The target is pyridoxamine 5'-phosphate oxidase.

Target sequence: MNVTEKISKFLTDAGAFFVATVDGDQPKCRPFGLHKVIDDKIYFGVGDFKDAYKQMCNNPKVEIVALKNTDWLRLYGKVVFEKDDAIANQILEEFPYLKDIYNEKTGYKMAVFHLEEATAEFRSIMKVEESYQF

Starting binder sequence: QDDFTREDAQKIASSMSDEELLKTALLILNDLKENGGKGISLGAQFASKSEEEVRKNPRKFVEDFFYMLFQ

Backbone model:
């Protein structure tokens, strides 16, 4: 199982993951519900109406934490938003109920991003068990 | 600096007909059961519901799901 699949499986098994952003000098953190692996790359979605989106635009450094019993994942890097709609459209076709939120009526758009200069640390209570750069 | 509230989820669902709500609720439920929540990390509590439960109140199911998904 490659690194991207390991991350995706961990996020799925954890049931929730939390994304920390920088709001000036104040950390902010909230749960996210969406990730998807496409062509061996992991993507995340954030509504363009959310504070998290605006914070990512101002400072792309983020950290993602997920907890699975006593094991946990620390995933951090720089947010890079997709410039065209290809990945977003693919995600919307796979999860068509997202179109009830992201449409012309609401005016909301799903901003899709991946991480660059990224590190994934698979951790136990006591130590880093595996670490990957990507 | 807007958070997505339960009122926001209700507003989106209120624009949907009863038929649209039922179709959407069953689509969400089926996707979560078949895919085990892959890609939708916070979906496990919704996957545990029966189709019968969802059919009784599809509006509530959809509102709760949208509220949870966009936290």
């Amino acid at each position: 199982m490659n690194v991207t699949e390991k991350i995706s499986k961990f996020l799925t098994d954890a049931g929730a993951f939390f994304v920390a952003t920088v709001d000036g000098d104040q950390p902010k953190c909230r749960p996210f519900g969406l990730h998807k692996v496409i062509d061996d790359k992991i993507y995340f979605g954030v509504g363009d109406f959310k504070d998290a989106y605006k914070q990512m635009c101002n400072n792309p450094k983020v950290e993602i934490v997920a907890l699975k019993n006593t094991d946990w994942l620390r995933l951090y890097g720089k947010v890079v938003f997709e410039k065209d709609d290809a990945i977003a459209n693919q995600i919307l076709e796979e999860f068509p109920y997202l179109k009830d939120i992201y449409n012309e009526k609401t005016g909301y758009k799903m901003a899709v991003f991946h991480l660059e200069e990224a590190t994934a640390e698979f951790r136990s209570i006591m130590k880093v068990e595996e670490s990957y750069q990507f | 600096q807007d958070d997505f509230t339960r009122e926001d989820a209700q507003k989106i669902a209120s624009s949907m007909s009863d038929e649209e709500l039922l179709k959407t609720a069953l689509l969400i439920l089926n996707d979560l059961k078949e895919n085990g929540g892959k890609g939708i990390s916070l979906g496990a509590q919704f996957a545990s519901k029966s189709e019968e439960e969802v059919r009784k109140n599809p509006r509530k199911f959809v509102e709760d799901f949208f509220y949870m998904l966009f936290q």

All structures were computed, as was every verdict on whether a change strengthened, weakened or preserved binding; nothing was measured.

## Positions 31, 39, 65 and 70

The first mutant changed the binder's D to Y at position 31, G to S at 39, F to L at 65 and F to I at 70. D31 had hydrogen-bonded to target Y97, against which F65 also packed. G39 had paired backbones with target H35, and F70 had touched target K50, I101 and Y102.

Taking on these changes was predicted to cost binding. No reliable pose emerged, so no single change could be blamed, and the starting sequence remained the working design.

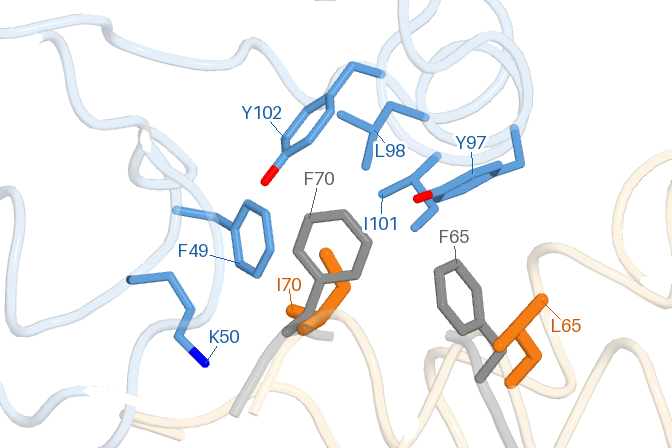
F to I at 70 and F to L at 65 near target Y97, I101 and Y102, with old side chains gray, new ones orange and target residues blue. Only one of the repeated predictions is pictured each time, with dashes for its possible hydrogen bonds; the discussion ignores those that don't recur across predictions.

## Position 41

Next came S to T at binder position 41, a loop residue that hydrogen-bonded to the backbones of target L11 and G33.

The change had no appreciable effect on predicted binding and was not kept. T41 retained the G33 bond and traded the L11 bond for packing against T12 and G15, perhaps an even exchange.

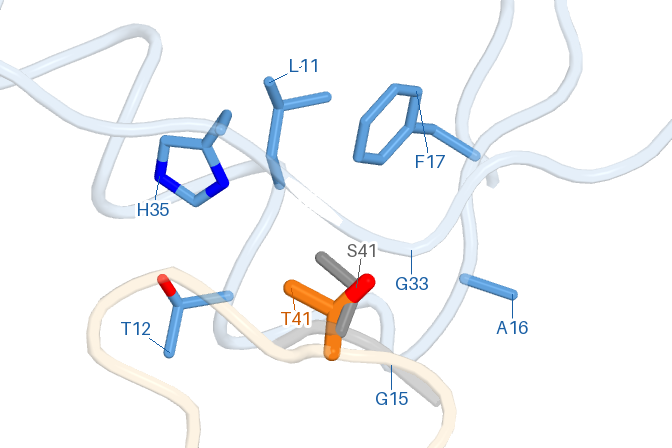
S to T at 41 beside target L11, T12, G15 and G33.

## Positions 3, 27, 65 and 69

This mutant combined D to K at binder position 3, L to V at 27, F to S at 65 and L to S at 69. D3 had sat near the like-charged target D51, while L27 had packed against target P96 and Y97, F65 against Y97, and L69 against G33.

The computed effect on binding was unfavorable, and the complex could not be modelled with confidence. Shrinking several hydrophobic side chains together may have outweighed any relief of charge repulsion.

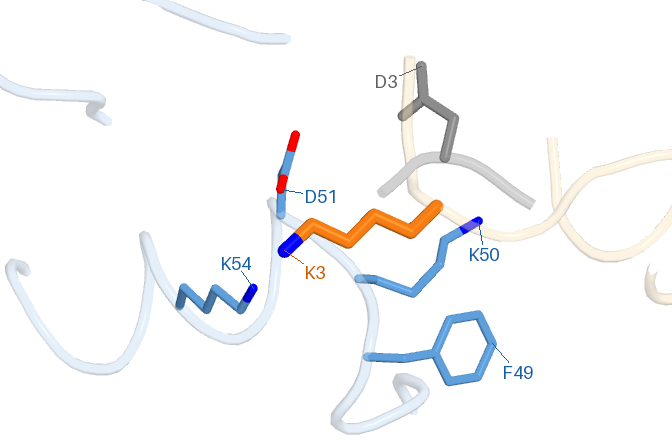
D to K at 3 near target K50 and D51.

## Position 28

The change was I to W at position 28, in the binder's second helix, where isoleucine rested against target Y97.

In predicted binding, the working design held a large advantage. The mutant had no dependable pose; plausibly, tryptophan's double ring was too bulky for the space.

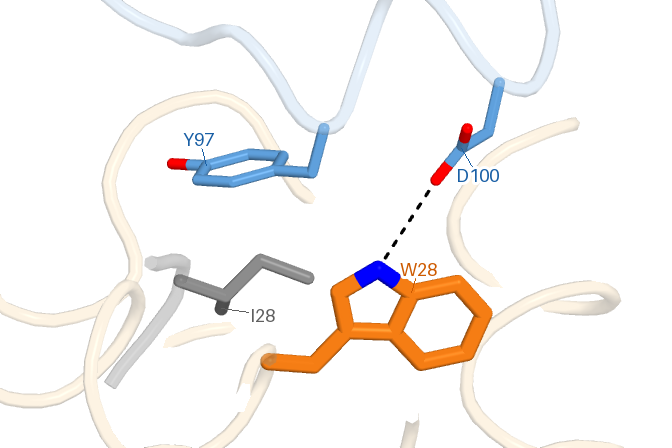
I to W at 28 beside target Y97 and D100.

## Position 27

Next door came L to I at binder position 27, replacing a leucine that lay against target P96 and Y97.

With this change, the target was expected to be held about equally tightly, so leucine stayed. I27 kept Y97 but lost P96, suggesting that the proline contact mattered little.

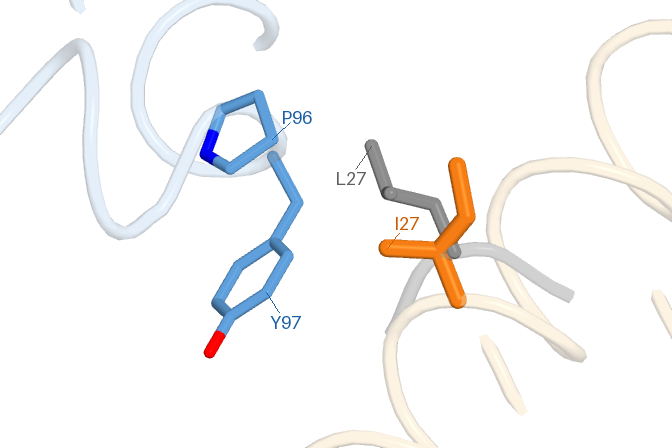
L to I at 27 beside target P96 and Y97.

## Positions 2, 24, 38 and 39

The binder took D to R at position 2, T to K at 24, K to H at 38 and G to L at 39. D2 had only grazed target K50 and D51, T24 target Y97 and D100, and K38 target T12 and F95. G39 had bonded to the backbone of target H35.

The predicted result was a loss of binding, with no trustworthy pose. Position 39 was a suspect, since glycine permits loop shapes that other residues resist, but it was not tested alone.

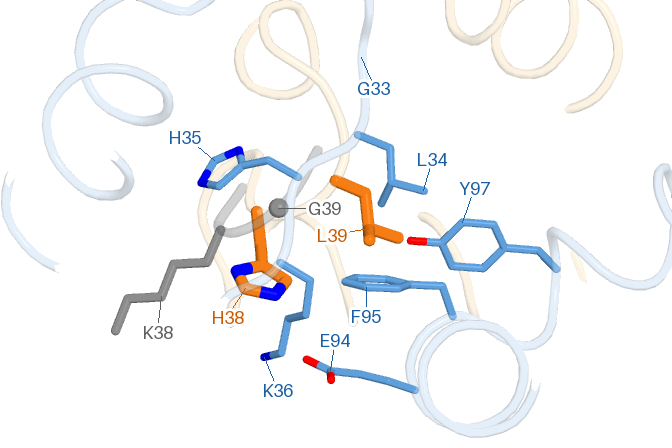
G to L at 39 and K to H at 38, laid onto the earlier design's pose near target H35 and F95.

## Position 27 again

This mutant carried L to E at binder position 27, where leucine contacted target P96 and Y97.

The change left modelled binding about the same and was set aside. E27 still packed against both residues. With leucine, isoleucine and glutamate all tolerated, this position probably lay at the rim, where a charge could reach water.

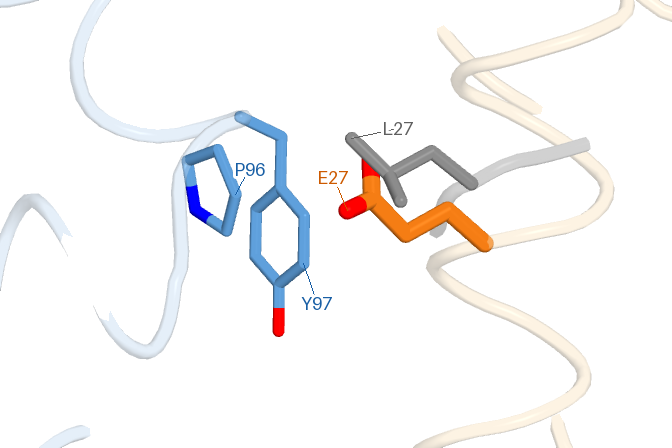
L to E at 27 beside target P96 and Y97.

## Position 2

Near the binder's N-terminus came D to Q at position 2. The aspartate had just brushed target K50 and D51.

The predicted effect on binding was essentially nil, so D2 stayed. Q2 packed against target F49, and binder F4 reached target Y108, but contacts from a presumably mobile tail may have been worth little.

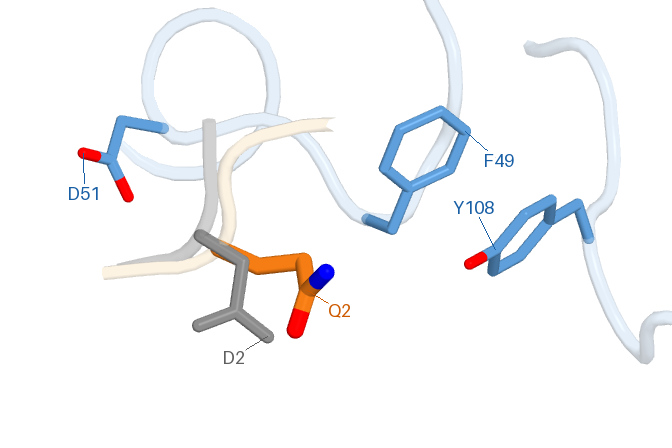
D to Q at 2 near target F49, D51 and Y108.

## Position 69

In the binder's last helix, the change was L to E at position 69, where leucine packed against target G33.

Mutant and working design roughly tied in computed binding, and leucine was retained. E69 made no lasting target contact, and binder G39 and L42 lost their backbone bonds to target H35 and G15. Fresh packing, of binder F4 on target Y108 and L42 on target P31, may have compensated.

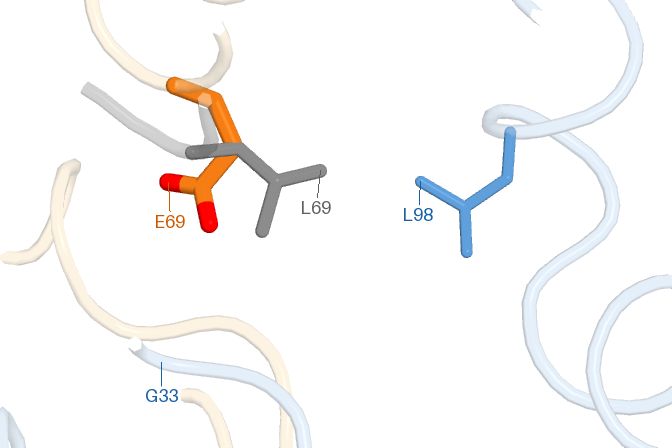
L to E at 69 near target G33 and L98.

## Position 66

This mutant made the change F to W at binder position 66, whose ring lay against target D100 and I101.

The predicted grip on the target was about as tight as before, and the change was dropped. W66 touched the same residues, while binder D3 gained a salt bridge to target K50. A larger ring apparently fitted but added little.

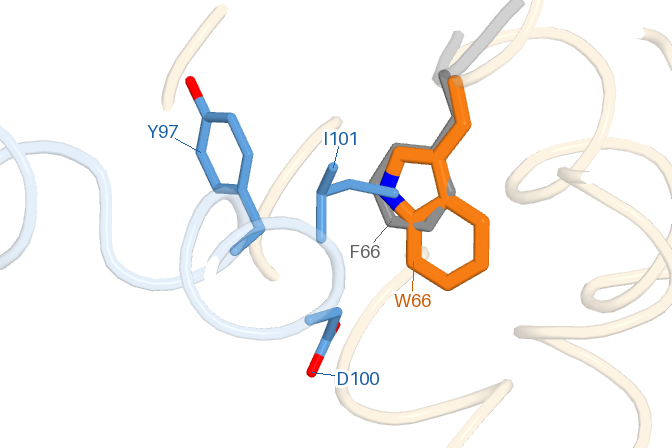
F to W at 66 beside target Y97, D100 and I101.

## Position 28 again

Here the change was I to Q at binder position 28, the residue resting on target Y97.

Adopting it was predicted to reduce binding, and no convincing pose was found. Glutamine is far smaller than tryptophan, so bulk was unlikely to be the whole story; the site probably also needed a nonpolar surface.

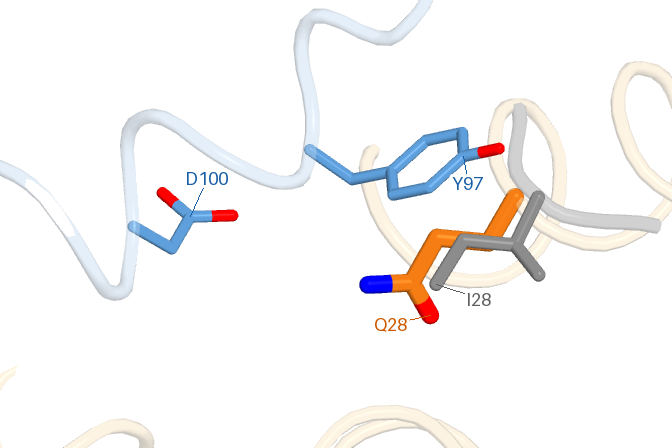
I to Q at 28, laid onto the earlier design's pose beside target Y97 and D100.

## Another residue at position 28

The next change, I to F at binder position 28, put an aromatic ring where isoleucine had met target Y97.

It weakened predicted binding and left the pose uncertain. Hydrophobicity alone was evidently insufficient. Together, the substitutions here suggested a need for something both nonpolar and compact.

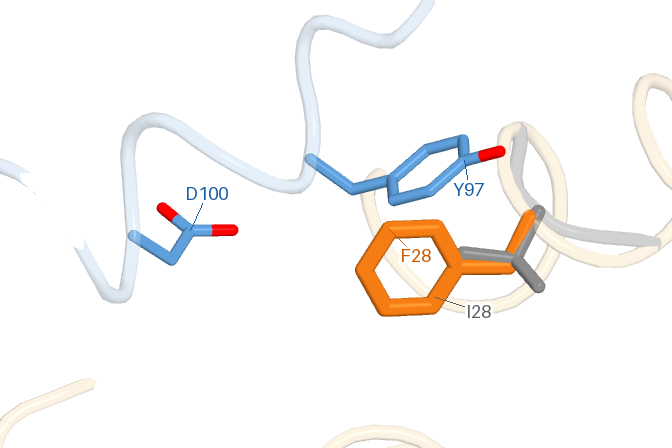
I to F at 28, laid onto the earlier design's pose beside target Y97 and D100.

## Positions 11, 31, 38 and 66

This mutant combined K to R at binder position 11, D to H at 31, K to E at 38 and F to Y at 66. K11 had made no stable target contact, and K38 had skimmed target T12 and F95. D31 had hydrogen-bonded to and packed against target Y97, while F66 had lain on target D100 and I101.

The computed effect on binding was strongly favorable, and this mutant became the working design with all its changes.

H31 kept the Y97 contacts, added packing on target F95 and hydrogen-bonded to the backbone of target E94. Y66 hydrogen-bonded to D100. R11 and E38 touched no more than their predecessors. Elsewhere, binder G39 gained a bond to target T12 and L69 reached Y97, while binder M16 left D100 and L42 shifted from target A16 onto G15. Rings able to both pack and hydrogen-bond plausibly suited this mixed aromatic and polar surface, though this mutant alone could not apportion credit.

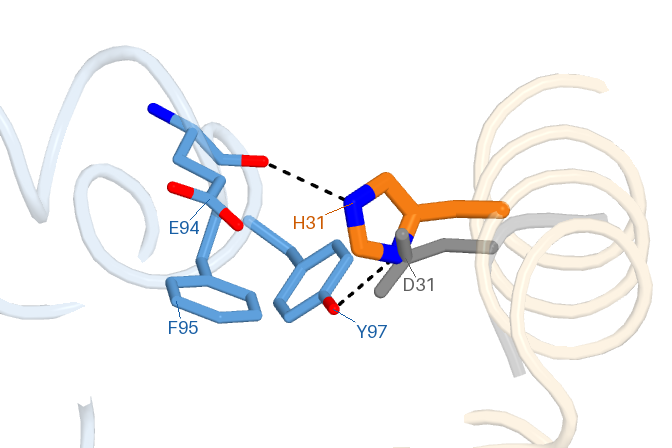
D to H at 31 beside target E94, F95 and Y97.

## Positions 27, 41, 69 and 70

The binder received L to E at position 27, S to T at 41, L to I at 69 and F to E at 70. In the working design, L27 grazed target P96 and Y97, and S41 bonded to the backbones of target F32 and G33. L69 packed against target Y97 and L98, and F70 against L98, I101 and Y102.

On predicted binding, the advantage went to the working design. E27 lost contact, T41 kept its bonds, and I69 traded Y97 for target G33 and L34. E70 hydrogen-bonded to Y102 and target K50 but lost L98. The changes at 27 and 41 had been neutral earlier, so suspicion fell on 69 and especially 70, where a charge now faced a largely hydrophobic patch.

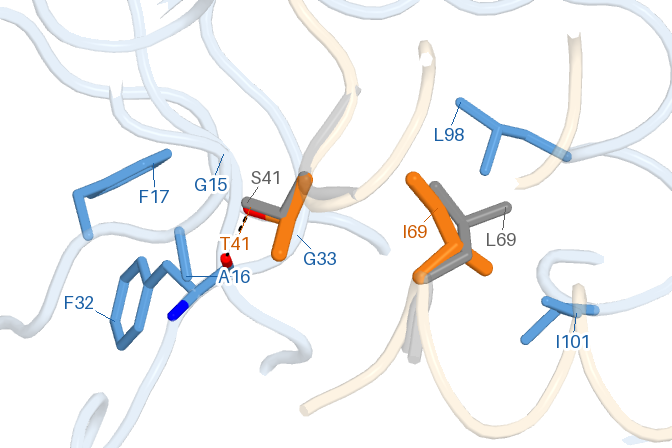
S to T at 41 and L to I at 69 near target A16, F32, G33 and L98.

## Positions 2, 38, 39 and 71

This mutant carried D to S at binder position 2, E to D at 38, G to M at 39 and Q to T at 71. D2 had lain against the like-charged target D51, and E38 had lightly touched target T12 and F95. G39 had hydrogen-bonded to target T12 and H35, and Q71 had contacted target P31 and K50.

With these changes, the target was predicted to be held far more weakly, and no credible pose remained. Every mutant replacing G39 had now fared worse, hinting that the loop needed glycine, although other changes always came along.

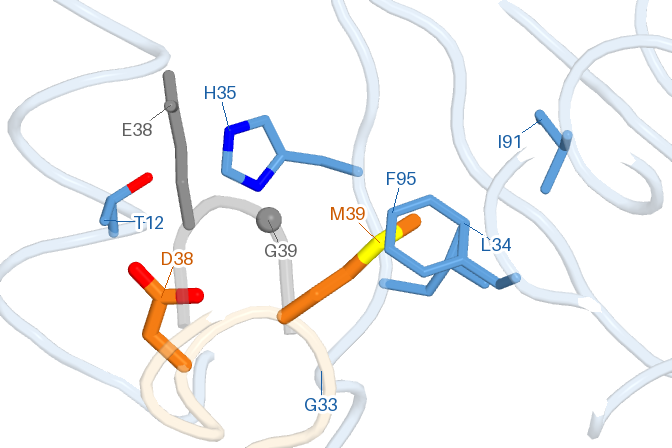
G to M at 39 and E to D at 38 near target T12, H35 and F95.

## Position 15

In the binder's first helix came S to E at position 15, where serine had no regular target partner.

Making this change was expected to leave binding much as it was, and it was not carried forward. E15 formed a salt bridge with target K105, but an exposed charge pair often gains little over contact with water.

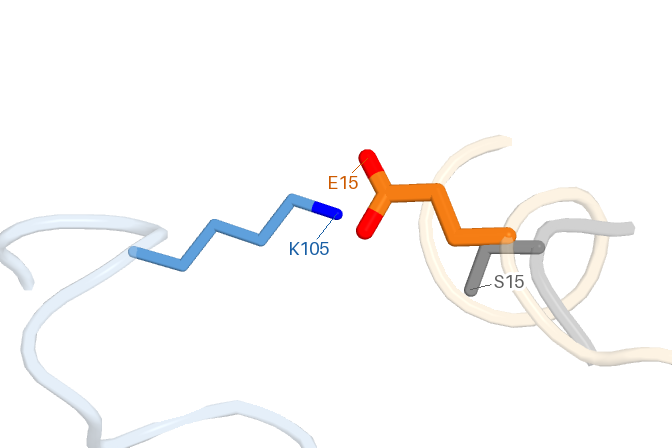
S to E at 15 near target K105.

## Position 66 again

The change Y to F at binder position 66 removed the hydroxyl from a residue that packed against and hydrogen-bonded to target D100.

It weakened modelled binding, so tyrosine stayed. F66 kept the packing without the hydrogen bond, and binder D3 sat near the like-charged target D51. This reversal isolated tyrosine's contribution. Since tryptophan had earlier done no better than phenylalanine, the likely asset was a well-placed hydroxyl rather than ring size.

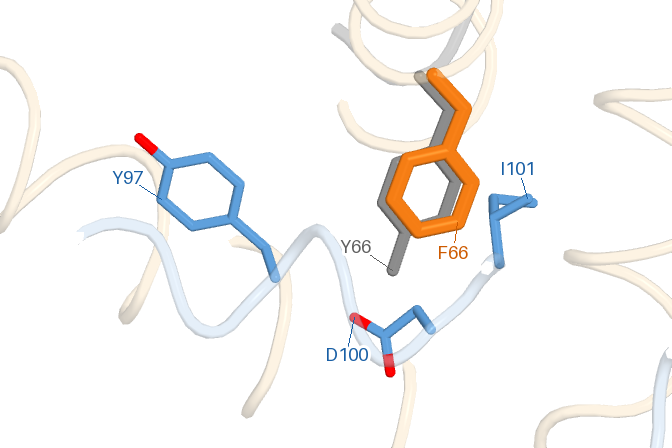
Y to F at 66 beside target Y97, D100 and I101.

## Position 24

In the binder's second helix, the change was T to R at position 24, where threonine scarcely reached target D100.

The predicted effect on binding was favorable, and the mutant became the working design. R24 formed a salt bridge with D100; binder Q1 also paired backbones with target F49, while binder I12 lost target I101. Arginine's reach and charge probably complemented an aspartate already held by Y66. Lysine here had appeared only among other changes, so its own effect remained unknown.

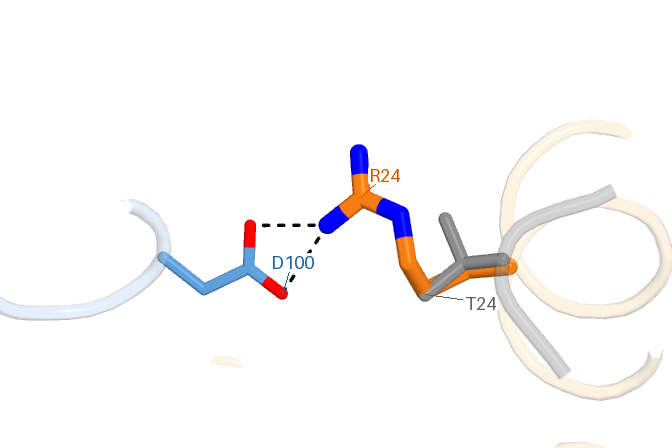
T to R at 24 beside target D100.

## What this target wants

That mutant was the best overall, with a confidently modelled interface and far better predicted binding than the start. It carried K to R at position 11, T to R at 24, D to H at 31, K to E at 38 and F to Y at 66.

Final binder sequence: QDDFTREDAQRIASSMSDEELLKRALLILNHLKENGGEGISLGAQFASKSEEEVRKNPRKFVEDFYYMLFQ

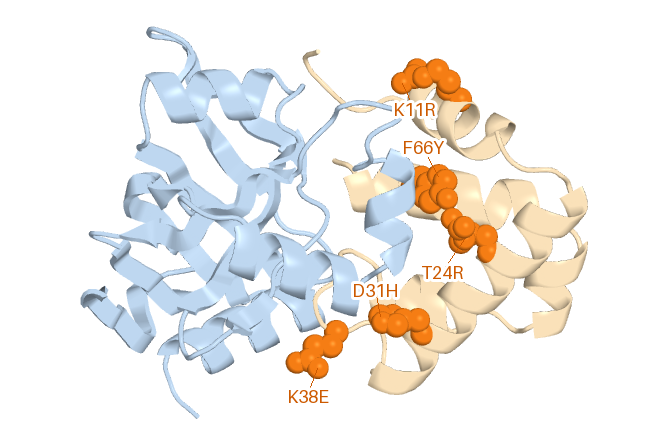
The whole final complex, with the target pale blue, the binder pale orange and side chains that differ from the start as orange spheres.

The predictions favored a binder built around target Y97 and D100. Against Y97, they favored compact, nonpolar isoleucine at binder position 28, flanked by F65 and H31, although the histidine was never tested alone. D100 was best served by tyrosine's hydroxyl at 66 and arginine's charge at 24.

Less directly, they favored keeping F70 on target L98, I101 and Y102, and glycine at 39 in the loop that bonded to the backbone of target G15, G33 and H35. Single changes at binder positions 2, 15, 27, 41 and 69 made little difference. The predictions argued against aromatic or polar replacements at 28 and losing the hydroxyl at 66, and more tentatively against a side chain at 39, a charge at 70 or shrinking several hydrophobic contacts at once.